Remodelling a nanobody's grip on an IS3 family transposase, one round at a time

The target is an IS3 family transposase from Corynebacterium, or possibly one domain of it. Transposases of this family move insertion sequences, short stretches of mobile DNA, from place to place in bacterial genomes. Every structure and binding effect described here is a computational inference, not an observation.

Target sequence: MDTANPKPEDLNARRLRDGVLVERISAVHQANYGVYGVRKMWHALHHEGIDIGREHTARLMRLAGVPGKK

The binder is a nanobody, a single antibody domain that meets its target mainly through three loops, CDR1, CDR2 and CDR3. Residues are numbered sequentially along each chain shown, not by an antibody scheme.

Starting nanobody: QVQLVESGGGLVQAGGSLRLSCAASGRTSSIFLVGWFRQAPGKEREIVGAIEWKTGKPYYADSVRGRVTISRDYAQNTVYLQMNSLKPEDTAVYYCAAMKKLDVSKRRFIDSFAYWGQGTQVTVSS

In silico complex, binder last:
Amino acid sequence: MDTANPKPEDLNARRLRDGVLVERISAVHQANYGVYGVRKMWHALHHEGIDIGREHTARLMRLAGVPGKK
Amino acid sequence: QVQLVESGGGLVQAGGSLRLSCAASGRTSSIFLVGWFRQAPGKEREIVGAIEWKTGKPYYADSVRGRVTISRDYAQNTVYLQMNSLKPEDTAVYYCAAMKKLDVSKRRFIDSFAYWGQGTQVTVSS
């Protein structure tokens, strides 16, 4: 029934999703000798099947502690 | 393009263990994540954990961390959910699901999972 009141996504699901994103960013960064900026990271994530915006990518790179911010 | 079939559900006593299986078929090489979800009567479907299809890296919801293990047999196209120290509140229909792409523009993480199994009932008696 499509009339059920939608609820905000559970915080556990959001945290798990963010964990996946941070892990993939860290792995790509290591595989590329730590030289990727936000644009190259964004492209690499899309190649892996992660559809994410550039600003969101930059924010997650900062959270993961990888270079790429100014 | 991807079909998923769960098995291994059943009745188990509290404190016991159970292993669920999720057999994938079709275009399985395109899978990014396989997730395990559960839905108790009258509640929303909730994530239990997920595993990266190609690397085998697992992720767990905080509510089940330490009690479940997710693993993958890539050669058999099968994902497992091992549940230990089961409690009556773990009673639910358990589903496996797959995503090919993680689309962060979707409102909910669950909305990126496009392929779902039929579910398998797990009942934990006290």

The modelled site on the target combines helices with the loops beside them. Its helices offer greasy patches around A13, L16, V20 and L21, interspersed with the charged residues R15, R17, E23 and R24. Its loops include the acidic E9 and D10 and the stretch G49, I50, D51 and I52. In the starting model, the nanobody's F32 and L33 (CDR1) cover the target's V20, while Y59 (CDR2) lies against L16, G19, V20 and E23. From CDR3, L102 and V104 reach the target's L21 and pair backbone to backbone with its loop, and F109 rests on A13, L16 and R17. In each round, substitutions were made in the best design so far, called the parent sequence.

Round 1 combined two substitutions, Y59E in CDR2 and L102I in CDR3. Predicted binding was far weaker, and the parent sequence stayed as it was. Y59 had been lying against the target's L16, G19, V20 and E23, and L102 against its R17 and L21, with backbone hydrogen bonds to G49 and D51. The variant's placement was too uncertain to read new contacts. A negative charge near the target's E23 is a plausible problem, but the pair cannot be separated here.

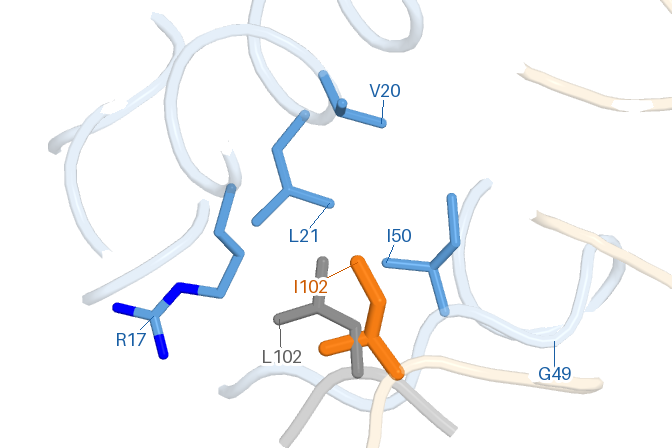
Close-up of L102I, with the old side chain in gray, the new one in orange and the target's R17, V20, L21, G49 and I50 in blue. Each close-up shows one of several predicted models, with close polar atoms joined by dashes; the discussion ignores those that don't recur across predictions.

Round 2 paired Y59W in CDR2 with K101S in CDR3. The variant ranked lower, so neither change was kept. Tryptophan is aromatic like tyrosine but bulkier, while serine gives up the length and charge of lysine, which had rested on the target's G49. With no reliable pose for the variant, the contacts cannot say which change mattered.

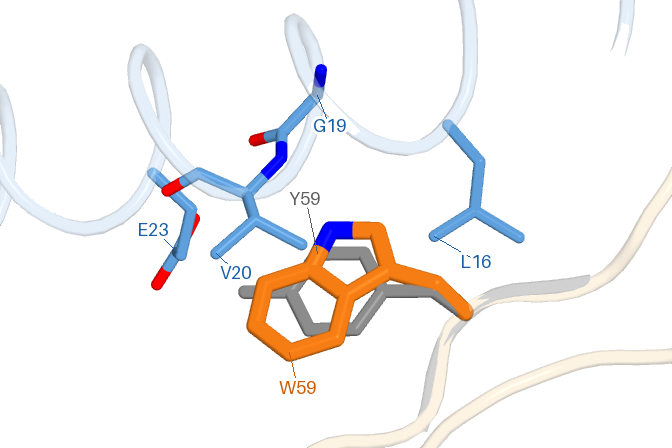
Close-up of Y59W laid onto the earlier design's pose, with the target's L16, G19, V20 and E23.

Round 3 made one substitution, K57R, in CDR2. Predicted binding was essentially unchanged, and the parent sequence was retained. K57 already lay against the target's E23; R57 did the same and added a salt bridge to it. Both side chains are long and positively charged, which may be why the exchange made so little difference.

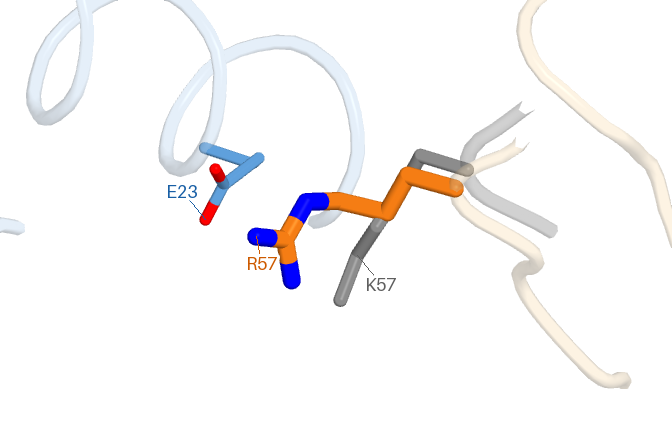
Close-up of K57R beside the target's E23.

Round 4 brought four substitutions: I31P in CDR1, and M99P, V104A and R107D in CDR3. The variant ranked level with the parent sequence, which was not replaced. Positions 31 and 99 had no steady contact with the target before or after. A104 kept the backbone hydrogen bond to the target's D51 but, being smaller, touched only I52, where V104 had also covered L21, D51 and H56. Elsewhere, F32 lost its contacts with V20 and I50, while K101 gained a salt bridge to D51. Those shifts may have offset one another.

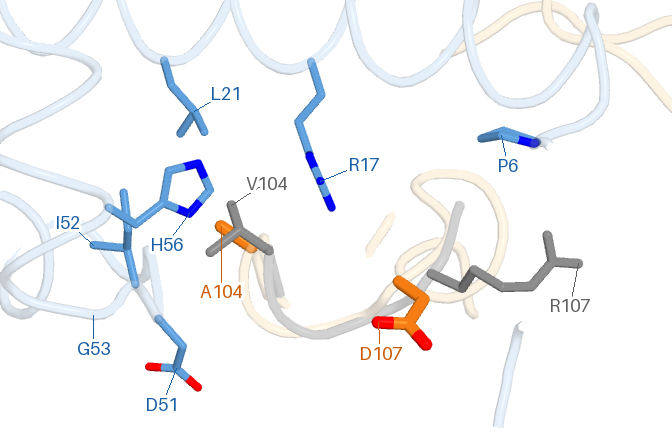
Close-up of V104A and R107D, with target residues including R17, L21, D51, I52 and H56.

Round 5 changed two neighbors in CDR2, E52N and T55W. Predicted binding was far stronger, and both substitutions were carried forward. E52 had formed a salt bridge with the target's R24; N52 only grazed that residue, as did W55. Meanwhile the nanobody's Y59 gained a hydrogen bond to the target's E23, and K101 came to rest on D51. The direct contacts at 52 and 55 do not account for so large a gain, and the two changes were not tested apart.

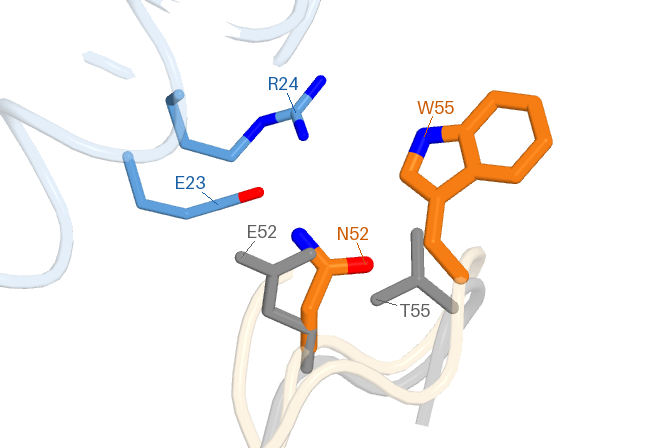
Close-up of E52N and T55W, with the target's E23 and R24.

Round 6 made a single substitution in CDR1, F32I. It was predicted to strengthen binding, and I32 joined the parent sequence. F32 had covered the target's V20 and I50; the smaller I32 sat against G49 instead, and its neighbor L33 let go of V20. On contacts alone this looks like a loss, so they do not explain the improvement.

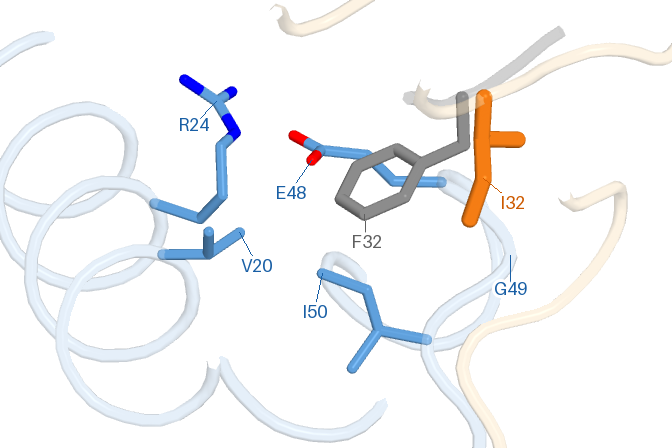
Close-up of F32I, with the target's V20, R24, E48, G49 and I50.

Round 7 tested Y59E in CDR2 on its own. The variant ranked far lower, and Y59 stayed. Tyrosine had touched the target's L16, V20 and E23 and hydrogen-bonded to E23. Glutamate still reached L16, G19 and V20, but it placed a negative charge close to the negative E23. That repulsion, along with the lost hydrogen bond, is a likely reason for the drop.

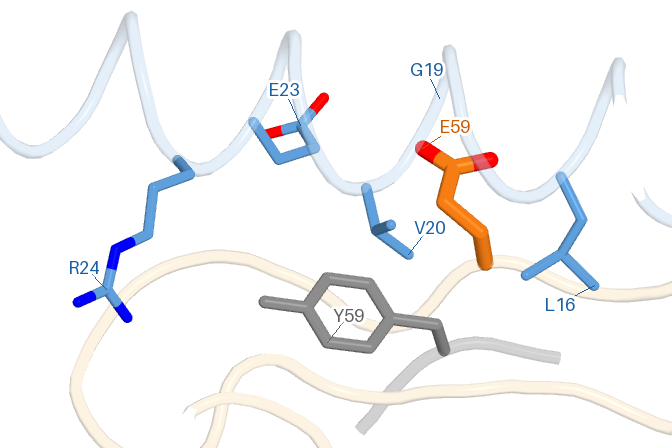
Close-up of Y59E, with the target's L16, G19, V20, E23 and R24.

Round 8 made four substitutions: N52R and Y59F in CDR2, and D103I and R107A in CDR3. Together they were predicted to impair binding severely, and none was kept. R52 formed a salt bridge with the target's E23 but also crowded the like-charged R24. F59 kept tyrosine's greasy contacts but, lacking the hydroxyl group, lost the hydrogen bond to E23. I103 removed a negative charge from beside the target's D51, which might have been expected to help. The round cannot say which change did the damage.

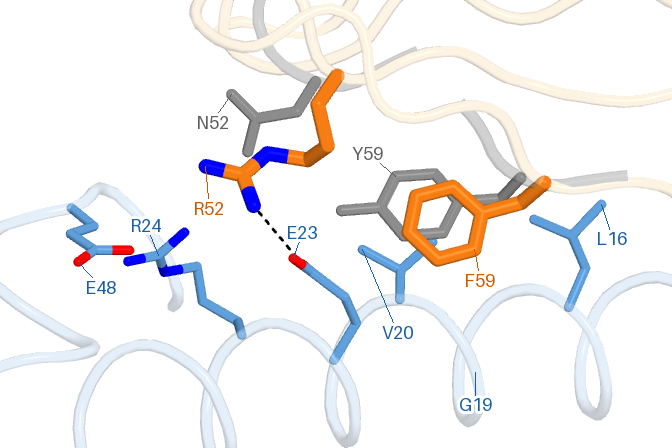
Close-up of Y59F and N52R, with the target's L16, G19, V20, E23, R24 and E48.

Round 9 also made four: I32F in CDR1, returning that position to its starting residue, plus K100E, V104A and R107D in CDR3. The variant ranked far below the parent sequence, which was left unchanged. F32 went back to the target's V20 and I50, and A104 gave up valine's contact with H56 while keeping its backbone bond to D51. V104A and R107D had also appeared together in the level result of round 4, so their presence alone does not guarantee a large loss. The contacts leave the cause open.

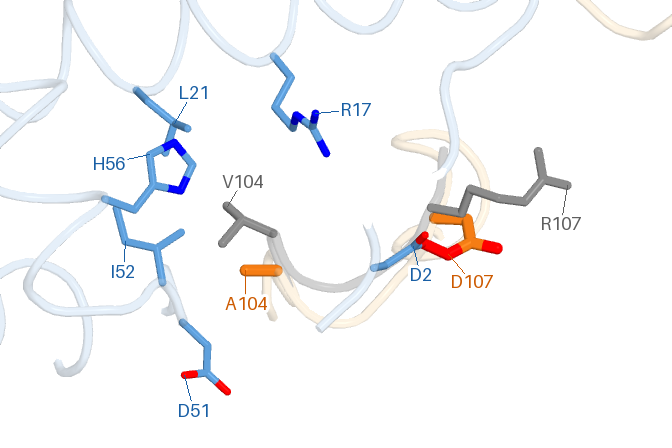
Close-up of V104A and R107D, with target residues including L21, D51, I52 and H56.

Round 10 changed four CDR3 positions: K101R, D103K, K106L and R107P. Predicted binding was stronger, and all four were carried forward. K101 had already formed a salt bridge with the target's D51. R101 kept it, also touched G49, and used its side chain to hydrogen-bond to the backbone of H46. D103 had set a negative charge near D51, and K103 replaced it with a positive one. Better charge matching around D51 is a reasonable explanation, though the four changes were not separated.

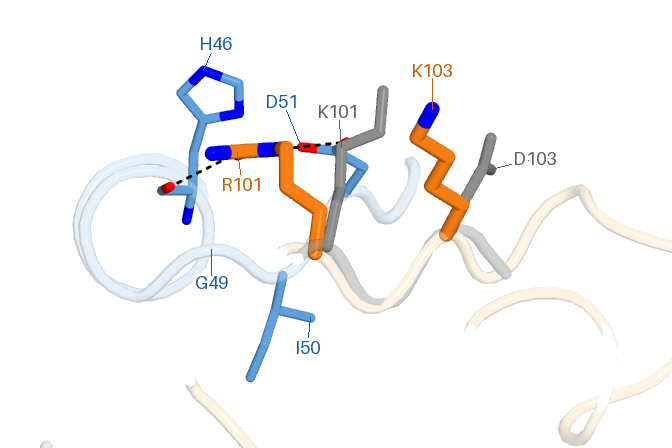
Close-up of K101R and D103K, with the target's H46, G49, I50 and D51.

Round 11 made one substitution, L102R, in CDR3. It was predicted to weaken binding greatly, so L102 remained. Leucine had been resting on the target's R17 and I50, with its backbone bonded to G49 and D51. The model gave no dependable position for the variant. A likely problem is that arginine puts a positive charge where a greasy side chain had sat beside the positive R17.

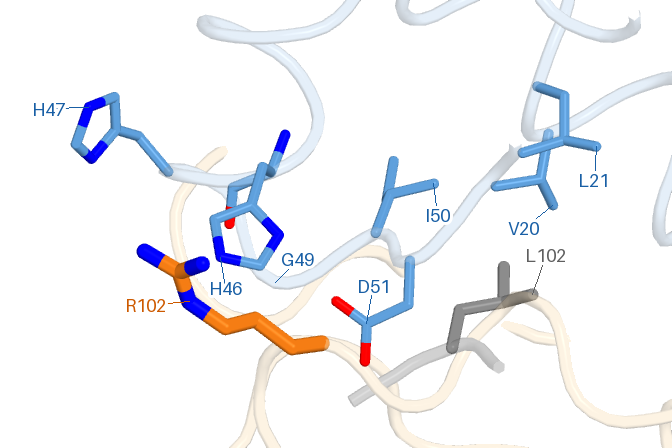
Close-up of L102R laid onto the earlier design's pose, with target residues including V20, L21, G49, I50 and D51.

Round 12 spread four substitutions across the loops: I32N in CDR1, N52Q in CDR2, and S105K and P107G in CDR3. The variant ranked lower, and the parent sequence stood. On paper it gained polar contacts: N32 hydrogen-bonded to the backbone of the target's E48 and G49, and Q52 to E23. Those additions did not bring a better prediction, and the contacts do not show why.

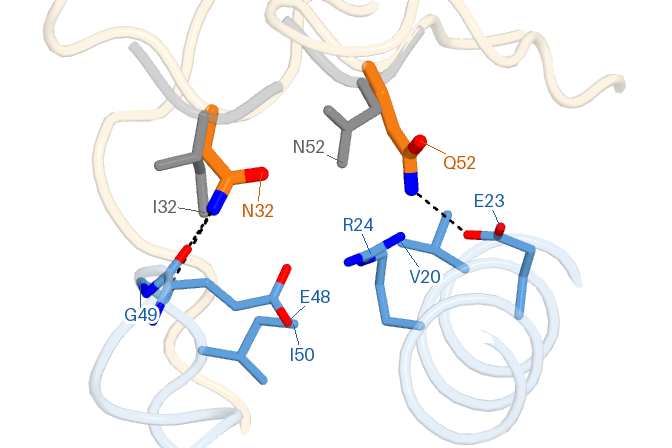
Close-up of I32N and N52Q, with the target's V20, E23, R24, E48, G49 and I50.

Round 13 made the single substitution K103R in CDR3. The two versions ranked about equally, and K103 was kept. Either side chain only skimmed the target's D51. Since both are positively charged, the swap probably preserved whatever that charge contributes.

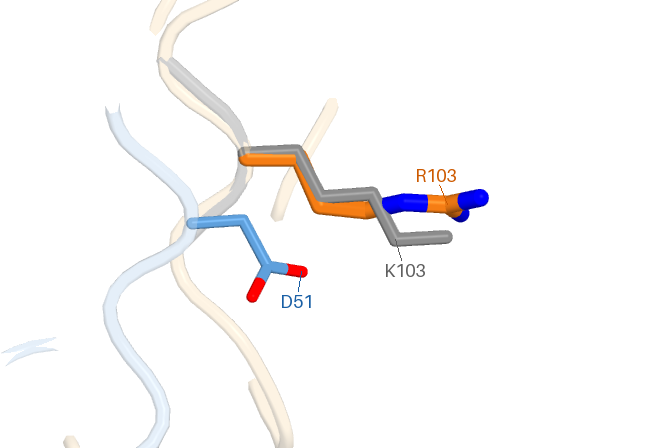
Close-up of K103R near the target's D51.

Round 14 combined N52L and P58A in CDR2 with R101K and L102F in CDR3. Predicted binding was weaker, and the parent sequence was kept. L52 and F102 both gained greasy contacts, F102 reaching the target's V20 and L21 while its backbone bonds held. K101, however, merely brushed G49, giving up the salt bridge to D51 and the hydrogen bond to the H46 backbone. That loss may have outweighed the added packing, though the round does not isolate it.

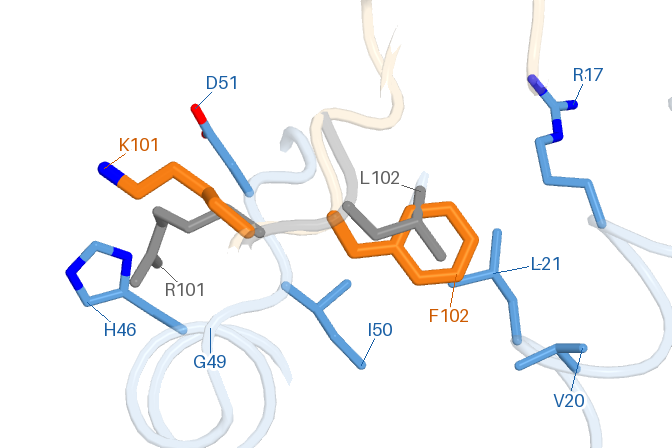
Close-up of L102F and R101K, with target residues including R17, V20, L21, H46, G49 and D51.

Round 15 made four substitutions: I32N in CDR1, Y59D in CDR2, and V104W and F109Y in CDR3. The variant ranked far lower, and nothing was carried over. In the parent sequence, Y59 had hydrogen-bonded to the target's E23, and V104 had filled a spot against L21 and I52. No trustworthy pose emerged for the variant. An acid at position 59 would again face the negative E23, a plausible contributor among four.

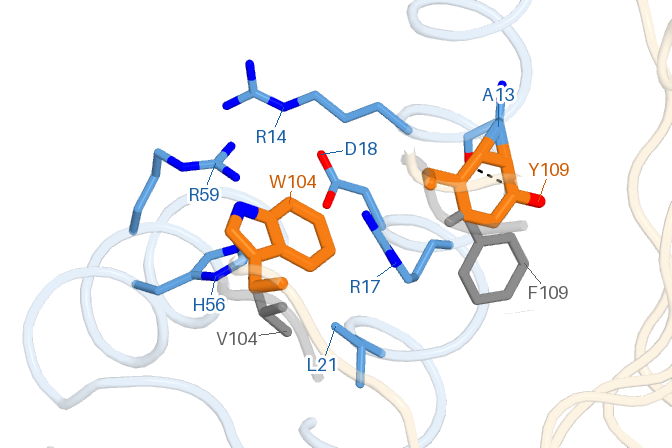
Close-up of V104W and F109Y, with target residues including A13, R14, R17, L21 and H56.

Round 16 tested F109V alone in CDR3. Predicted binding held about steady, and F109 stayed. Phenylalanine had rested on the target's L16 and R17, with its backbone hydrogen-bonded to E9. The smaller valine lost that bond and L16 but touched A13, R14 and R17. The exchange of contacts may roughly balance out.

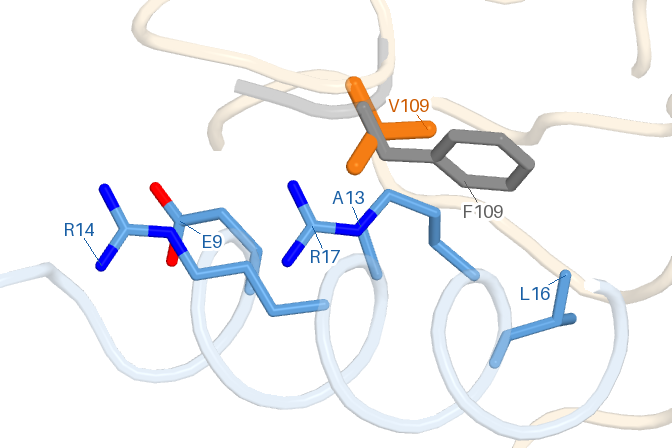
Close-up of F109V, with the target's E9, A13, R14, L16 and R17.

Round 17 placed S105R in CDR3. It neither improved nor impaired predicted binding noticeably, and S105 was retained. Both residues only grazed the target's D51, so the longer, charged side chain apparently found no firm partner there.

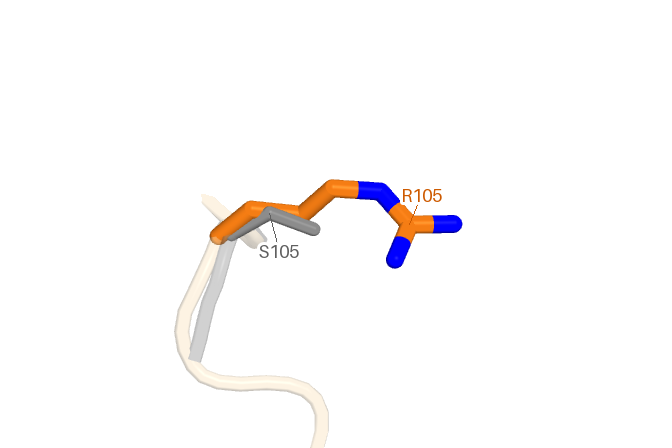
Close-up of S105R, where no target residue is close enough to be drawn.

The overall best design is therefore the one that emerged from round 10. It carries F32I, E52N, T55W, K101R, D103K, K106L and R107P, and it ranks far higher than the starting nanobody.

Final nanobody: QVQLVESGGGLVQAGGSLRLSCAASGRTSSIILVGWFRQAPGKEREIVGAINWKWGKPYYADSVRGRVTISRDYAQNTVYLQMNSLKPEDTAVYYCAAMKRLKVSLPRFIDSFAYWGQGTQVTVSS

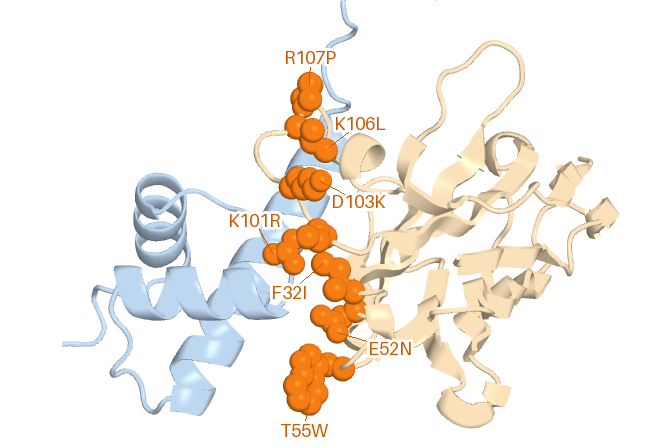
The whole final complex, with the target in pale blue, the binder in pale orange and the side chains that differ from the start as orange spheres.

What does this target seem to want from a binder? The predictions favor a tyrosine at binder position 59, where an aromatic ring can cover the target's L16 and V20 while the hydroxyl group bonds to E23. Glutamate there was strongly unfavorable on its own. Tryptophan, phenylalanine and aspartate appeared only in combinations that ranked lower, so the case against them is weaker.

At position 102 they favor leucine, a greasy side chain resting on the target's R17 and I50 while its backbone pairs with G49 and D51. Arginine alone was predicted to be very damaging; isoleucine and phenylalanine fared poorly only in company. At position 32, isoleucine outranked phenylalanine in a direct comparison, even though the contacts do not show why.

Near the target's acidic D51, positive charge looks suitable. Arginine at 101 and lysine at 103 arrived together in a round that improved the prediction, and arginine at 103 did equally well. Position 57 likewise accepts lysine or arginine beside E23. Asparagine at 52 and tryptophan at 55 came with a large predicted gain, but only as a pair, so they are best kept together until tested apart.

Valine at 104 fits against L21 and I52, although the evidence against its replacements is mixed. Positions 105 and 109 look more forgiving: arginine at 105 and valine at 109 each changed little on their own. The main things to avoid are an acid facing E23 and a charged side chain in place of L102. Added contacts alone are also a poor guide, since several variants gained them and still ranked lower.